Designing a minibinder against archaeal ribosomal protein eL18

The target is eL18, a protein of the large ribosomal subunit in Archaea. The site is a mostly helical surface, with a nonpolar patch bordered by polar and largely basic side chains.

Target sequence: MKKLRKTNATLLQLIETMRSKGYSEGVPLWVALSKRLSKPSRRMSEVNISTLNRYASENEIAVVPGKVLGSGELDHKVTVAAFKFTESARRKIEENGKALTLNELMEQNPTGSNVRIIGG

Starting binder, 63 residues: HELSEDEEEEMLWMIAVTALRAYRRGMSEEEAVELFRRNARRQGRSEEDIRYFEEILREVLSQ

In silico complex, binder last:
């Protein structure tokens, strides 16, 4: 399974990076997210656009420790970081908001402030 | 106390993260893989799970 193996290799590196950064920068959120990601990609949290519309506000950054799926619509802009986005989810988010990788989240928001975890 | 499947999986990921970190701090690839195997066996993980996560670890280390 070349695709699953590459995804899991990427995931291992991400988990290590988030955990390391959480400890070195004193940001417990990165450590907590690394733990939530500690599962194979096939068992990851999946969050639809409709769920983001319900729970993510313009005034905070949403983080999904898993994959964002394209079902539903957004009635406001959201900034959301996730491990993966479907192509349709990315397009819907990017119409008015921003879709970030988890590495981009850590780079752009190093203190982890104003972040809300959505999904399990 | 018996671990759930999710807890067992999280444990394997953390053991692999520990090995990757040791490699990045200067441990050789084969020493890091052996550290992973030893720790996973000590925690009672199956050889099937060990081989699966070893493959993931080796994929990262060969990059």
């Amino acid at each position: 399974m070349k695709k699953l193996r590459k995804t899991n290799a990427t995931l291992l590196q991400l988990i290590e990076t988030m955990r390391s950064k959480g400890y070195s920068e004193g940001v417990p959120l990165w450590v907590a997210l690394s733990k939530r990601l500690s599962k194979p990609s096939r068992r990851m949290s999946e969050v639809n656009i409709s769920t983001l519309n319900r729970y993510a506000s313009e005034n905070e950054i949403a983080v999904v420790p898993g994959k964002v799926l394209g079902s539903g619509e957004l009635d406001h802009k959201v900034t959301v970081a996730a491990f993966k986005f479907t192509e349709s989810a990315r397009r819907k988010i990017e119409e008015n908001g921003k879709a970030l990788t988890l590495n981009e989240l850590m780079e752009q928001n190093p203190t982890g402030s104003n972040v809300r975890i959505i999904g399990g | 106390h018996e671990l759930s499947e999710d807890e067992e999986e999280e444990m394997l990921w953390m053991i692999a993260v520990t090995a990757l970190r040791a490699y990045r701090r200067g441990m050789s690839e084969e020493e890091a893989v052996e550290l992973f195997r030893r720790n996973a066996r000590r925690q009672g993980r199956s050889e099937e799970d060990i081989r699966y996560f070893e493959e993931i670890l080796r994929e990262v280390l060969s990059q």

All structures and binding outcomes here are computed rather than measured. The binder meets the target through its first and third helices. Each trial mutates the incumbent, the best design so far, and is compared with it.

Trial 1. For the R21K/R24T/I56T variant, binding probably deteriorates sharply. In the incumbent, binder Arg21 hydrogen-bonds to target Ser20, Arg24 engages target Gln13 and Glu16, and Ile56 rests against target Asn8 and Leu12. The variant cannot be placed reliably. The threonines plausibly sacrifice reach and nonpolar surface, but no single mutation can be blamed.

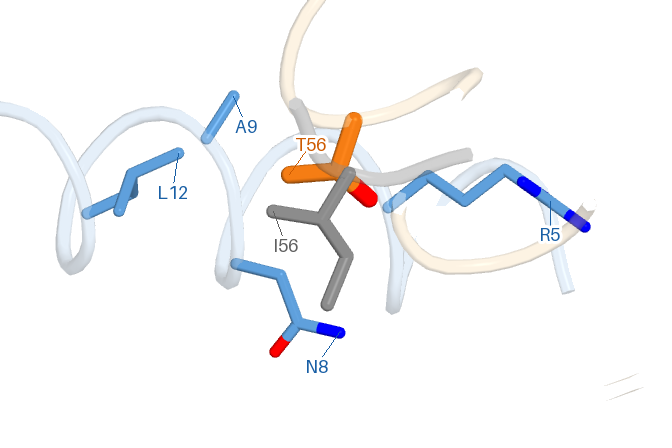
I56T beside target Asn8, Ala9 and Leu12, with the old side chain gray, the new one orange and target residues blue. Only one of the repeated predictions is pictured each time, with dashes for its possible hydrogen bonds; some don't hold up in repeat predictions, and the text doesn't count them.

Trial 2. With E9L, the binder is likely far looser than the incumbent. Binder Glu9, in helix 1, lies against target Pro40; leucine keeps that contact and adds target Arg43. Among other shifts, binder Arg21 loses its bond to target Ser20 and approaches the like-charged target Arg19. That repulsion, or removing an acid near the target's arginines, may outweigh the added contacts.

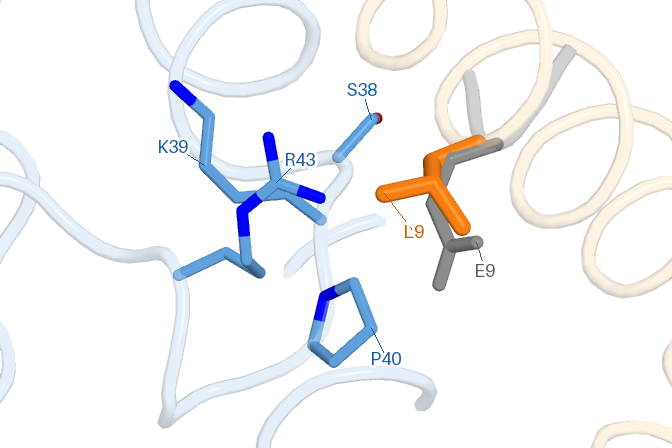
E9L beside target Pro40 and Arg43.

Trial 3. E9F/W13E/R21K greatly decreases predicted affinity. Binder Trp13 had covered target Asn8, Leu11, Leu12, Ile15 and Ser38, and the variant has no dependable bound arrangement. Burying a carboxylate on this largely nonpolar patch should be costly, although the other mutations may contribute.

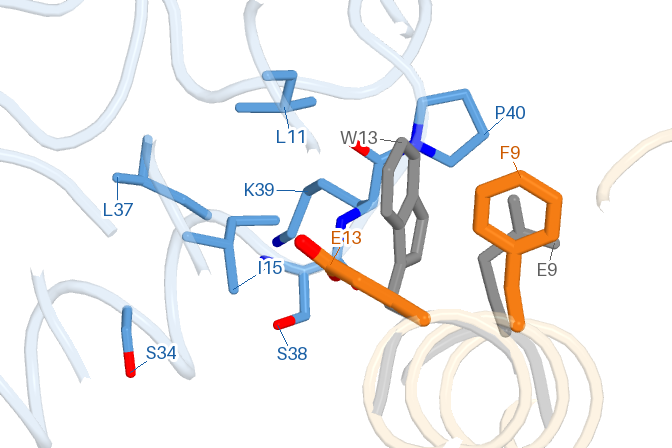
W13E and E9F laid onto the earlier design's pose, near target Leu11, Ile15 and Pro40.

Trial 4. For E9Y/E10Y/W13D, binding probably weakens severely. Besides replacing Trp13, this removes binder Glu9 and Glu10, which touched target Pro40 and Ser38 respectively. The new contacts are uncertain, but the chemistry looks reversed: acids leave the basic border while one arrives at the nonpolar patch.

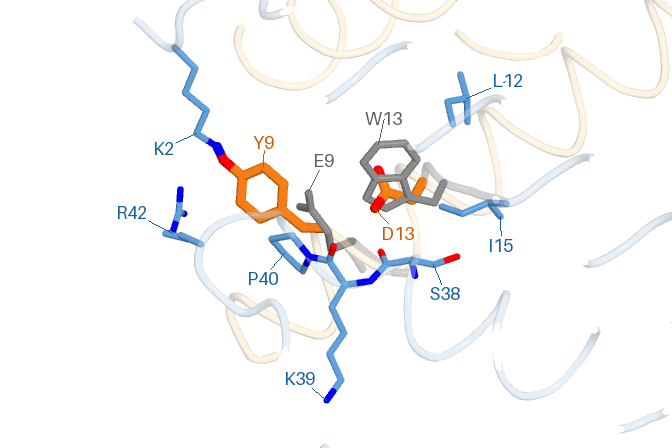
W13D and E9Y near target Leu12, Ile15, Pro40 and Arg42.

Trial 5. L57R likely makes the binder much looser. Binder Leu57, in helix 3, only grazes target Leu12, and the variant's position on the target is unresolved. So slight a contact hardly explains the loss; arginine may instead disturb packing between the binder's own helices.

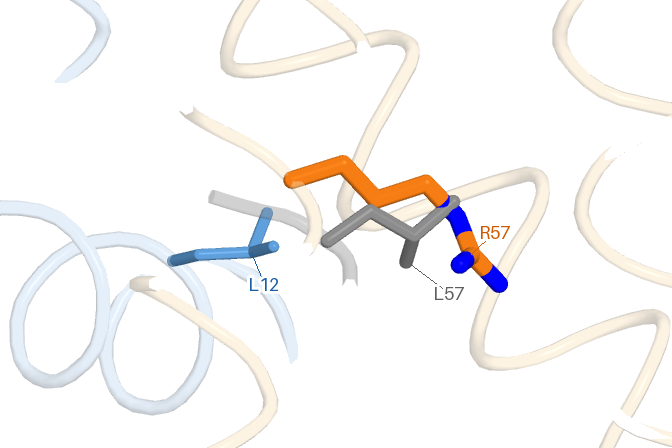
L57R laid onto the earlier design's pose, near target Leu12.

Trial 6. R21H increases predicted affinity relative to the incumbent. Binder Arg21 hydrogen-bonded to target Ser20, whereas His21 both bonds to and lies against target Glu16. Elsewhere, binder Asp6 gains a salt bridge to target Arg42, Arg24 a hydrogen bond to target Thr17, and Leu57 firmer contact with target Leu12. A compact, mostly neutral ring may suit the neighborhood of target Arg19 better than a long cation. R21H is carried forward.

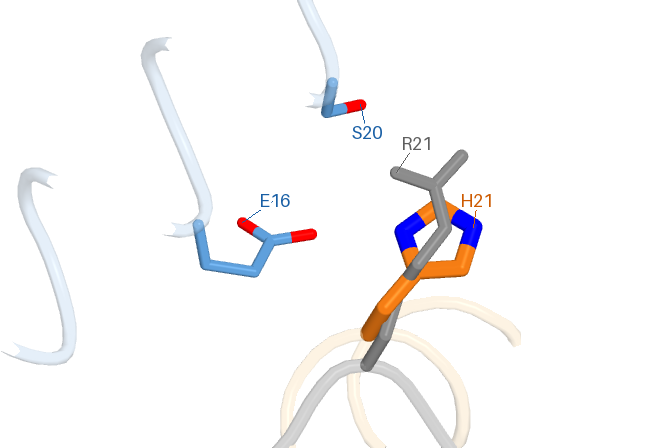
R21H beside target Glu16 and Ser20.

Trial 7. For S4N/W13M/V60A, binding probably improves. Binder Met13 keeps tryptophan's contacts with target Leu12, Ile15 and Ser38, giving up Asn8 and Leu11. Binder Ala60, in helix 3, retains valine's contacts with target Ala9, Leu12 and Gln13 and adds a backbone hydrogen bond to Gln13. Binder loop position 4 makes no lasting contact either way. Smaller side chains may let the helices settle more comfortably, even though binder Tyr52 releases target Asn8 and Ile56 releases target Leu12. The credit cannot be divided, and all three mutations are kept.

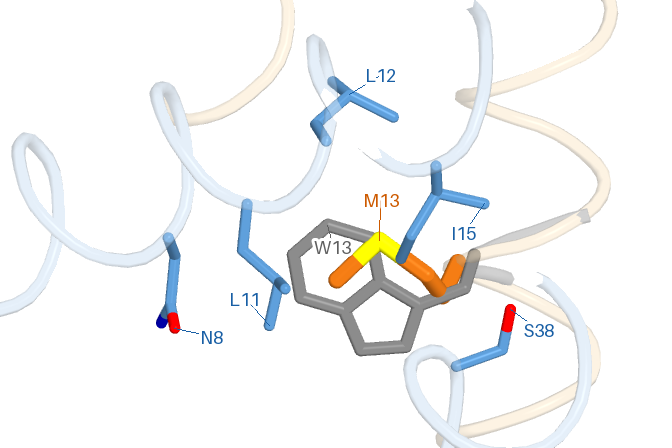
W13M among target Asn8, Leu11, Leu12, Ile15 and Ser38.

Trial 8. With M13Y, the binder is likely far looser. Tyr13 touches and hydrogen-bonds to target Asn8 but abandons methionine's contacts with target Leu12, Ile15 and Ser38. Binder Ala60 also loses target Leu12. Since the larger tryptophan could occupy this patch, size alone is an unlikely cause; a polar bond seems poor compensation for lost nonpolar burial.

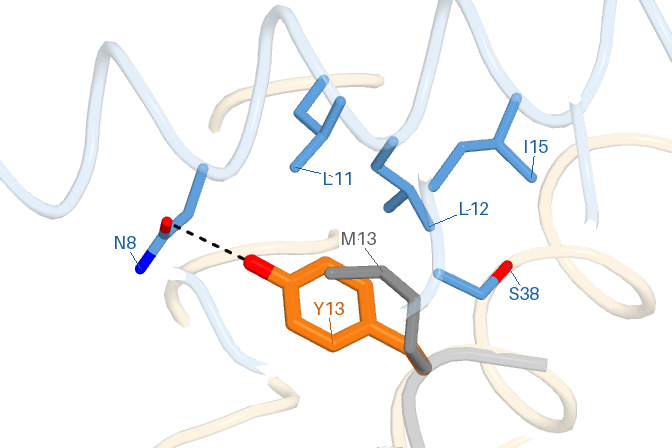
M13Y near target Asn8, Leu12 and Ile15.

Trial 9. E9F decreases predicted affinity. In this incumbent, binder Glu9 touches target Pro40 and forms a salt bridge with target Arg42. Phenylalanine lies against target Lys39 and Pro40 but cannot pair charges, and binder Glu10 slips off target Ser38. Together with E9L, this suggests that charge matters more here than hydrophobic surface.

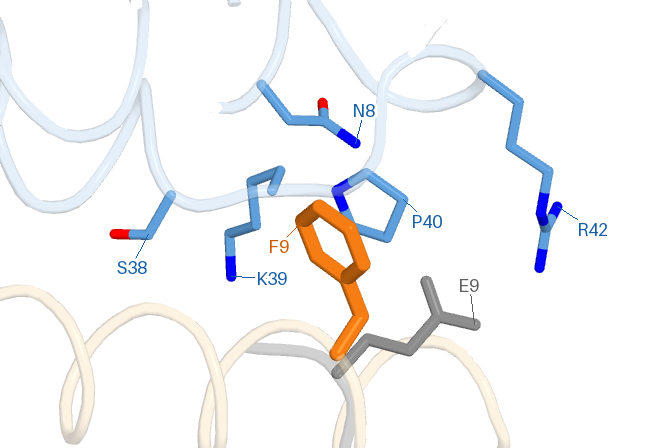
E9F beside target Lys39, Pro40 and Arg42.

Trial 10. For M14W/T18D/D49L, binding probably strengthens. Binder Met14 touched only target Arg19; Trp14 spreads across target Ile15, Arg19, Ser34, Lys35 and Ser38, hydrogen-bonding to the last. Binder Asp18 forms a salt bridge with target Arg19 where threonine had no stable partner, while position 49 stays out of contact. Binder Glu10 gains a hydrogen bond to target Ser38, and Tyr52 and Ile56 recover the contacts lost in trial 7. The broad ring and new charge pair are both plausible contributors, though neither is tested alone. All three mutations join the incumbent.

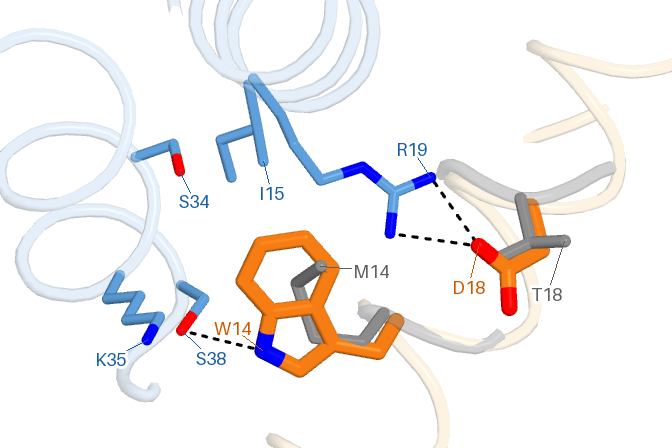
M14W and T18D near target Ile15, Arg19, Lys35 and Ser38.

Trial 11. D6A/D18G/L20A likely leaves the binder much looser. Binder Asp6 had paired with target Arg42 and Arg43, and Asp18 with target Arg19, while Leu20 lay against target Leu12, Gln13 and Glu16. No trustworthy complex emerges for the variant. Lost charge pairs, reduced packing and glycine's tendency to destabilize helices could each matter.

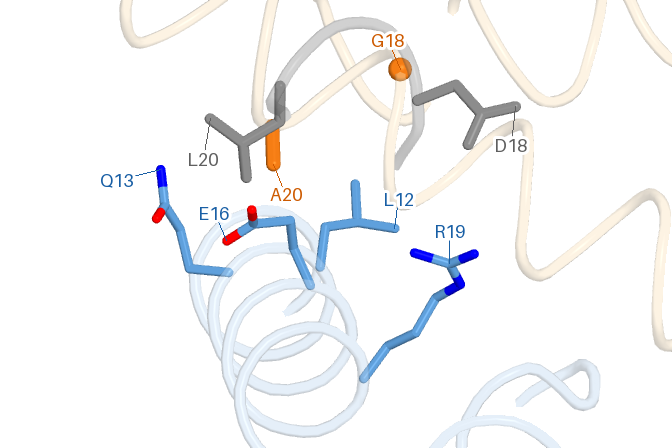
L20A and D18G near target Leu12, Gln13, Glu16 and Arg19.

Trial 12. E5Q roughly matches the incumbent in predicted affinity and is not kept. Either side chain at binder position 5 merely brushes target Arg42, so this charge appears dispensable. Binder Glu9 loses contact with target Pro40, and Met13 with target Ser38, at no evident cost.

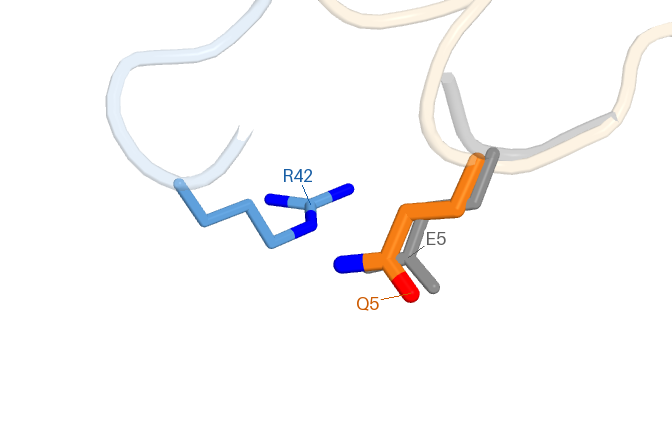
E5Q beside target Arg42.

Trial 13. For D6W/D18E/L20N, binding probably deteriorates greatly. Binder Trp6 touches target Arg43 but forfeits aspartate's salt bridges. Binder Glu18 keeps its charge yet scarcely meets target Arg19, hinting that length matters. Binder Asn20 hydrogen-bonds to target Gln13 but sets a polar amide against target Leu12. Binder Glu10 and Trp14 also lose their bonds to target Ser38, so the damage may have several sources.

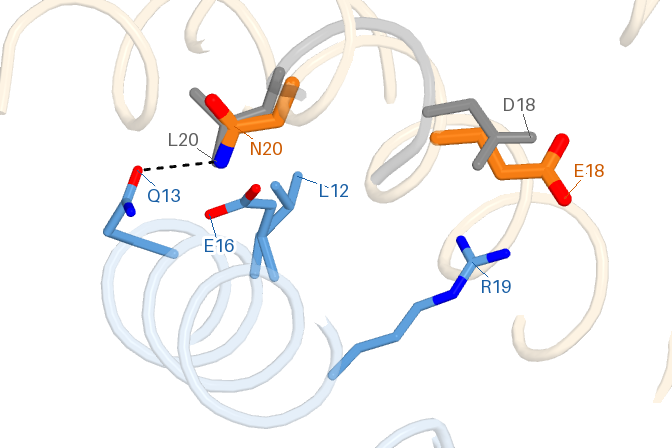
L20N and D18E near target Leu12, Gln13, Glu16 and Arg19.

Trial 14. With V17E/L20G/Y52L, the binder is likely far looser. Binder Val17 sat against target Leu12, Ile15 and Glu16; glutamate keeps Ile15 and pairs with target Arg19, while binder Trp14 loses both. Binder Gly20 gives up nearly all of leucine's packing, and Leu52 trades the bond to target Asn8 for contact with target Leu4. The new salt bridge apparently cannot offset a depleted nonpolar center.

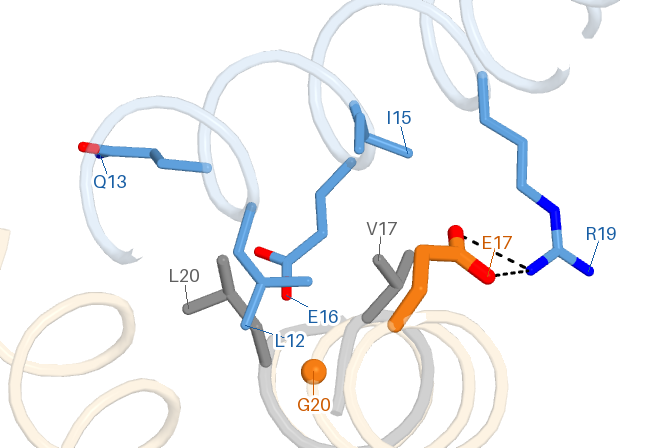
V17E and L20G near target Leu12, Ile15, Glu16 and Arg19.

Trial 15. E5Y/E10D/Q63A lowers predicted affinity. Binder Asp10 keeps glutamate's hydrogen bond to target Ser38 but loses its packing and its salt bridge to target Lys39. Binder Tyr5 gains closer contact with target Arg42, and terminal position 63 stays marginal. The shorter acid is a reasonable suspect, though the mutations are not separated and other contacts also lapse, including that of binder Met13 with target Leu12.

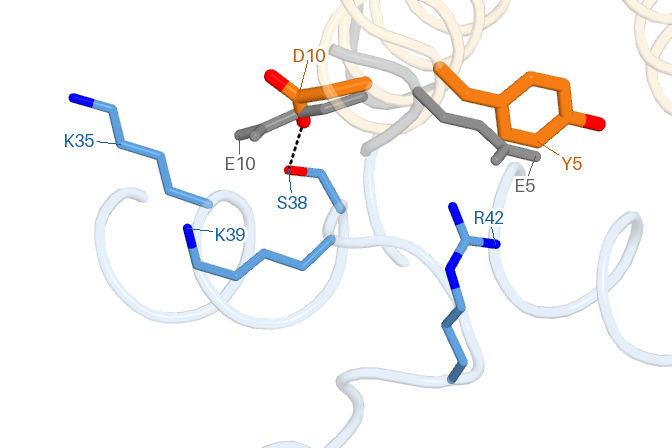
E10D and E5Y near target Ser38, Lys39 and Arg42.

Trial 16. For W14Y/V17A/L61I, binding probably weakens. Binder Tyr14 still meets target Arg19, Lys35 and Ser38, but loses Ile15 and hydrogen-bonds to Ser34 instead of Ser38. Binder Ala17 only skims the surface that valine covered, and position 61 makes no persistent contact before or after. Thinner coverage of target Ile15 may account for the decline.

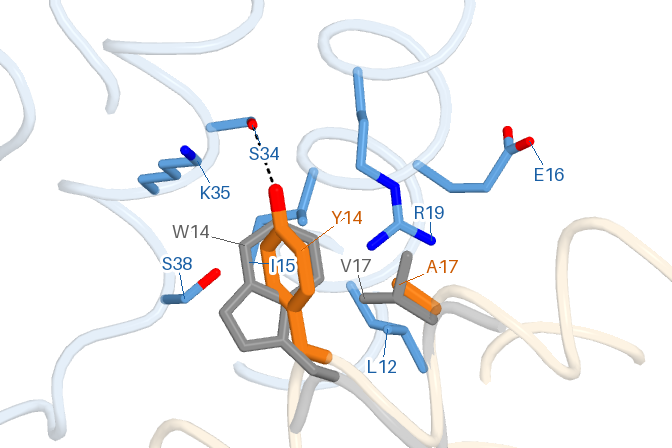
W14Y and V17A near target Ile15, Arg19, Ser34 and Ser38.

The best design is the incumbent from trial 10, which carries S4N/W13M/M14W/T18D/R21H/D49L/V60A. It is predicted to bind far better than the starting design, and its interface is modelled with confidence.

Final sequence: HELNEDEEEEMLMWIAVDALHAYRRGMSEEEAVELFRRNARRQGRSEELIRYFEEILREALSQ

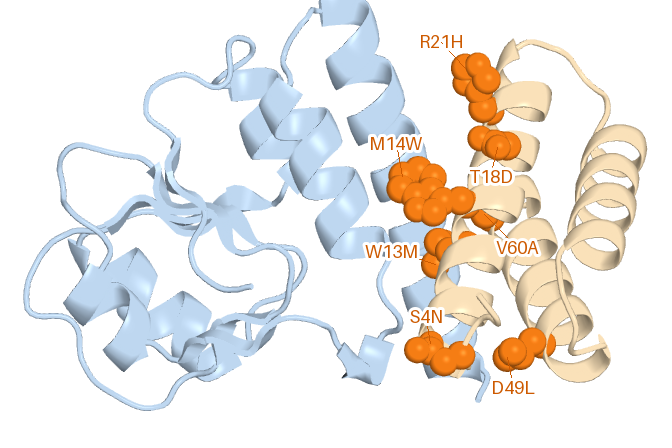
The final complex, with the target pale blue, the binder pale orange and side chains that differ from the start as orange spheres.

The predictions favor a binder that covers target Leu12 and Ile15 with nonpolar side chains: Met13, Ala16, Val17 and Leu20 from helix 1, and Ile56, Leu57 and a small Ala60 from helix 3. Binder Trp14 extends that cover toward target Lys35 and Ser38.

Around this center, they favor acids long enough, and no longer, to meet the basic border: binder Asp6 for target Arg42 and Arg43, Glu9 for target Arg42, Glu10 for target Lys39, Asp18 for target Arg19 and Glu55 for target Arg5. The acidic target Glu16 is served by hydrogen-bond donors, binder His21 and Arg24.

The clearest things to avoid, each predicted from single mutations, are hydrophobic replacements for binder Glu9, tyrosine at position 13 and arginine at 57. Combined mutations argue more tentatively against acids at binder positions 13 and 17, shrinking Val17 or Leu20, and removing or resizing the acids at 6, 10 and 18.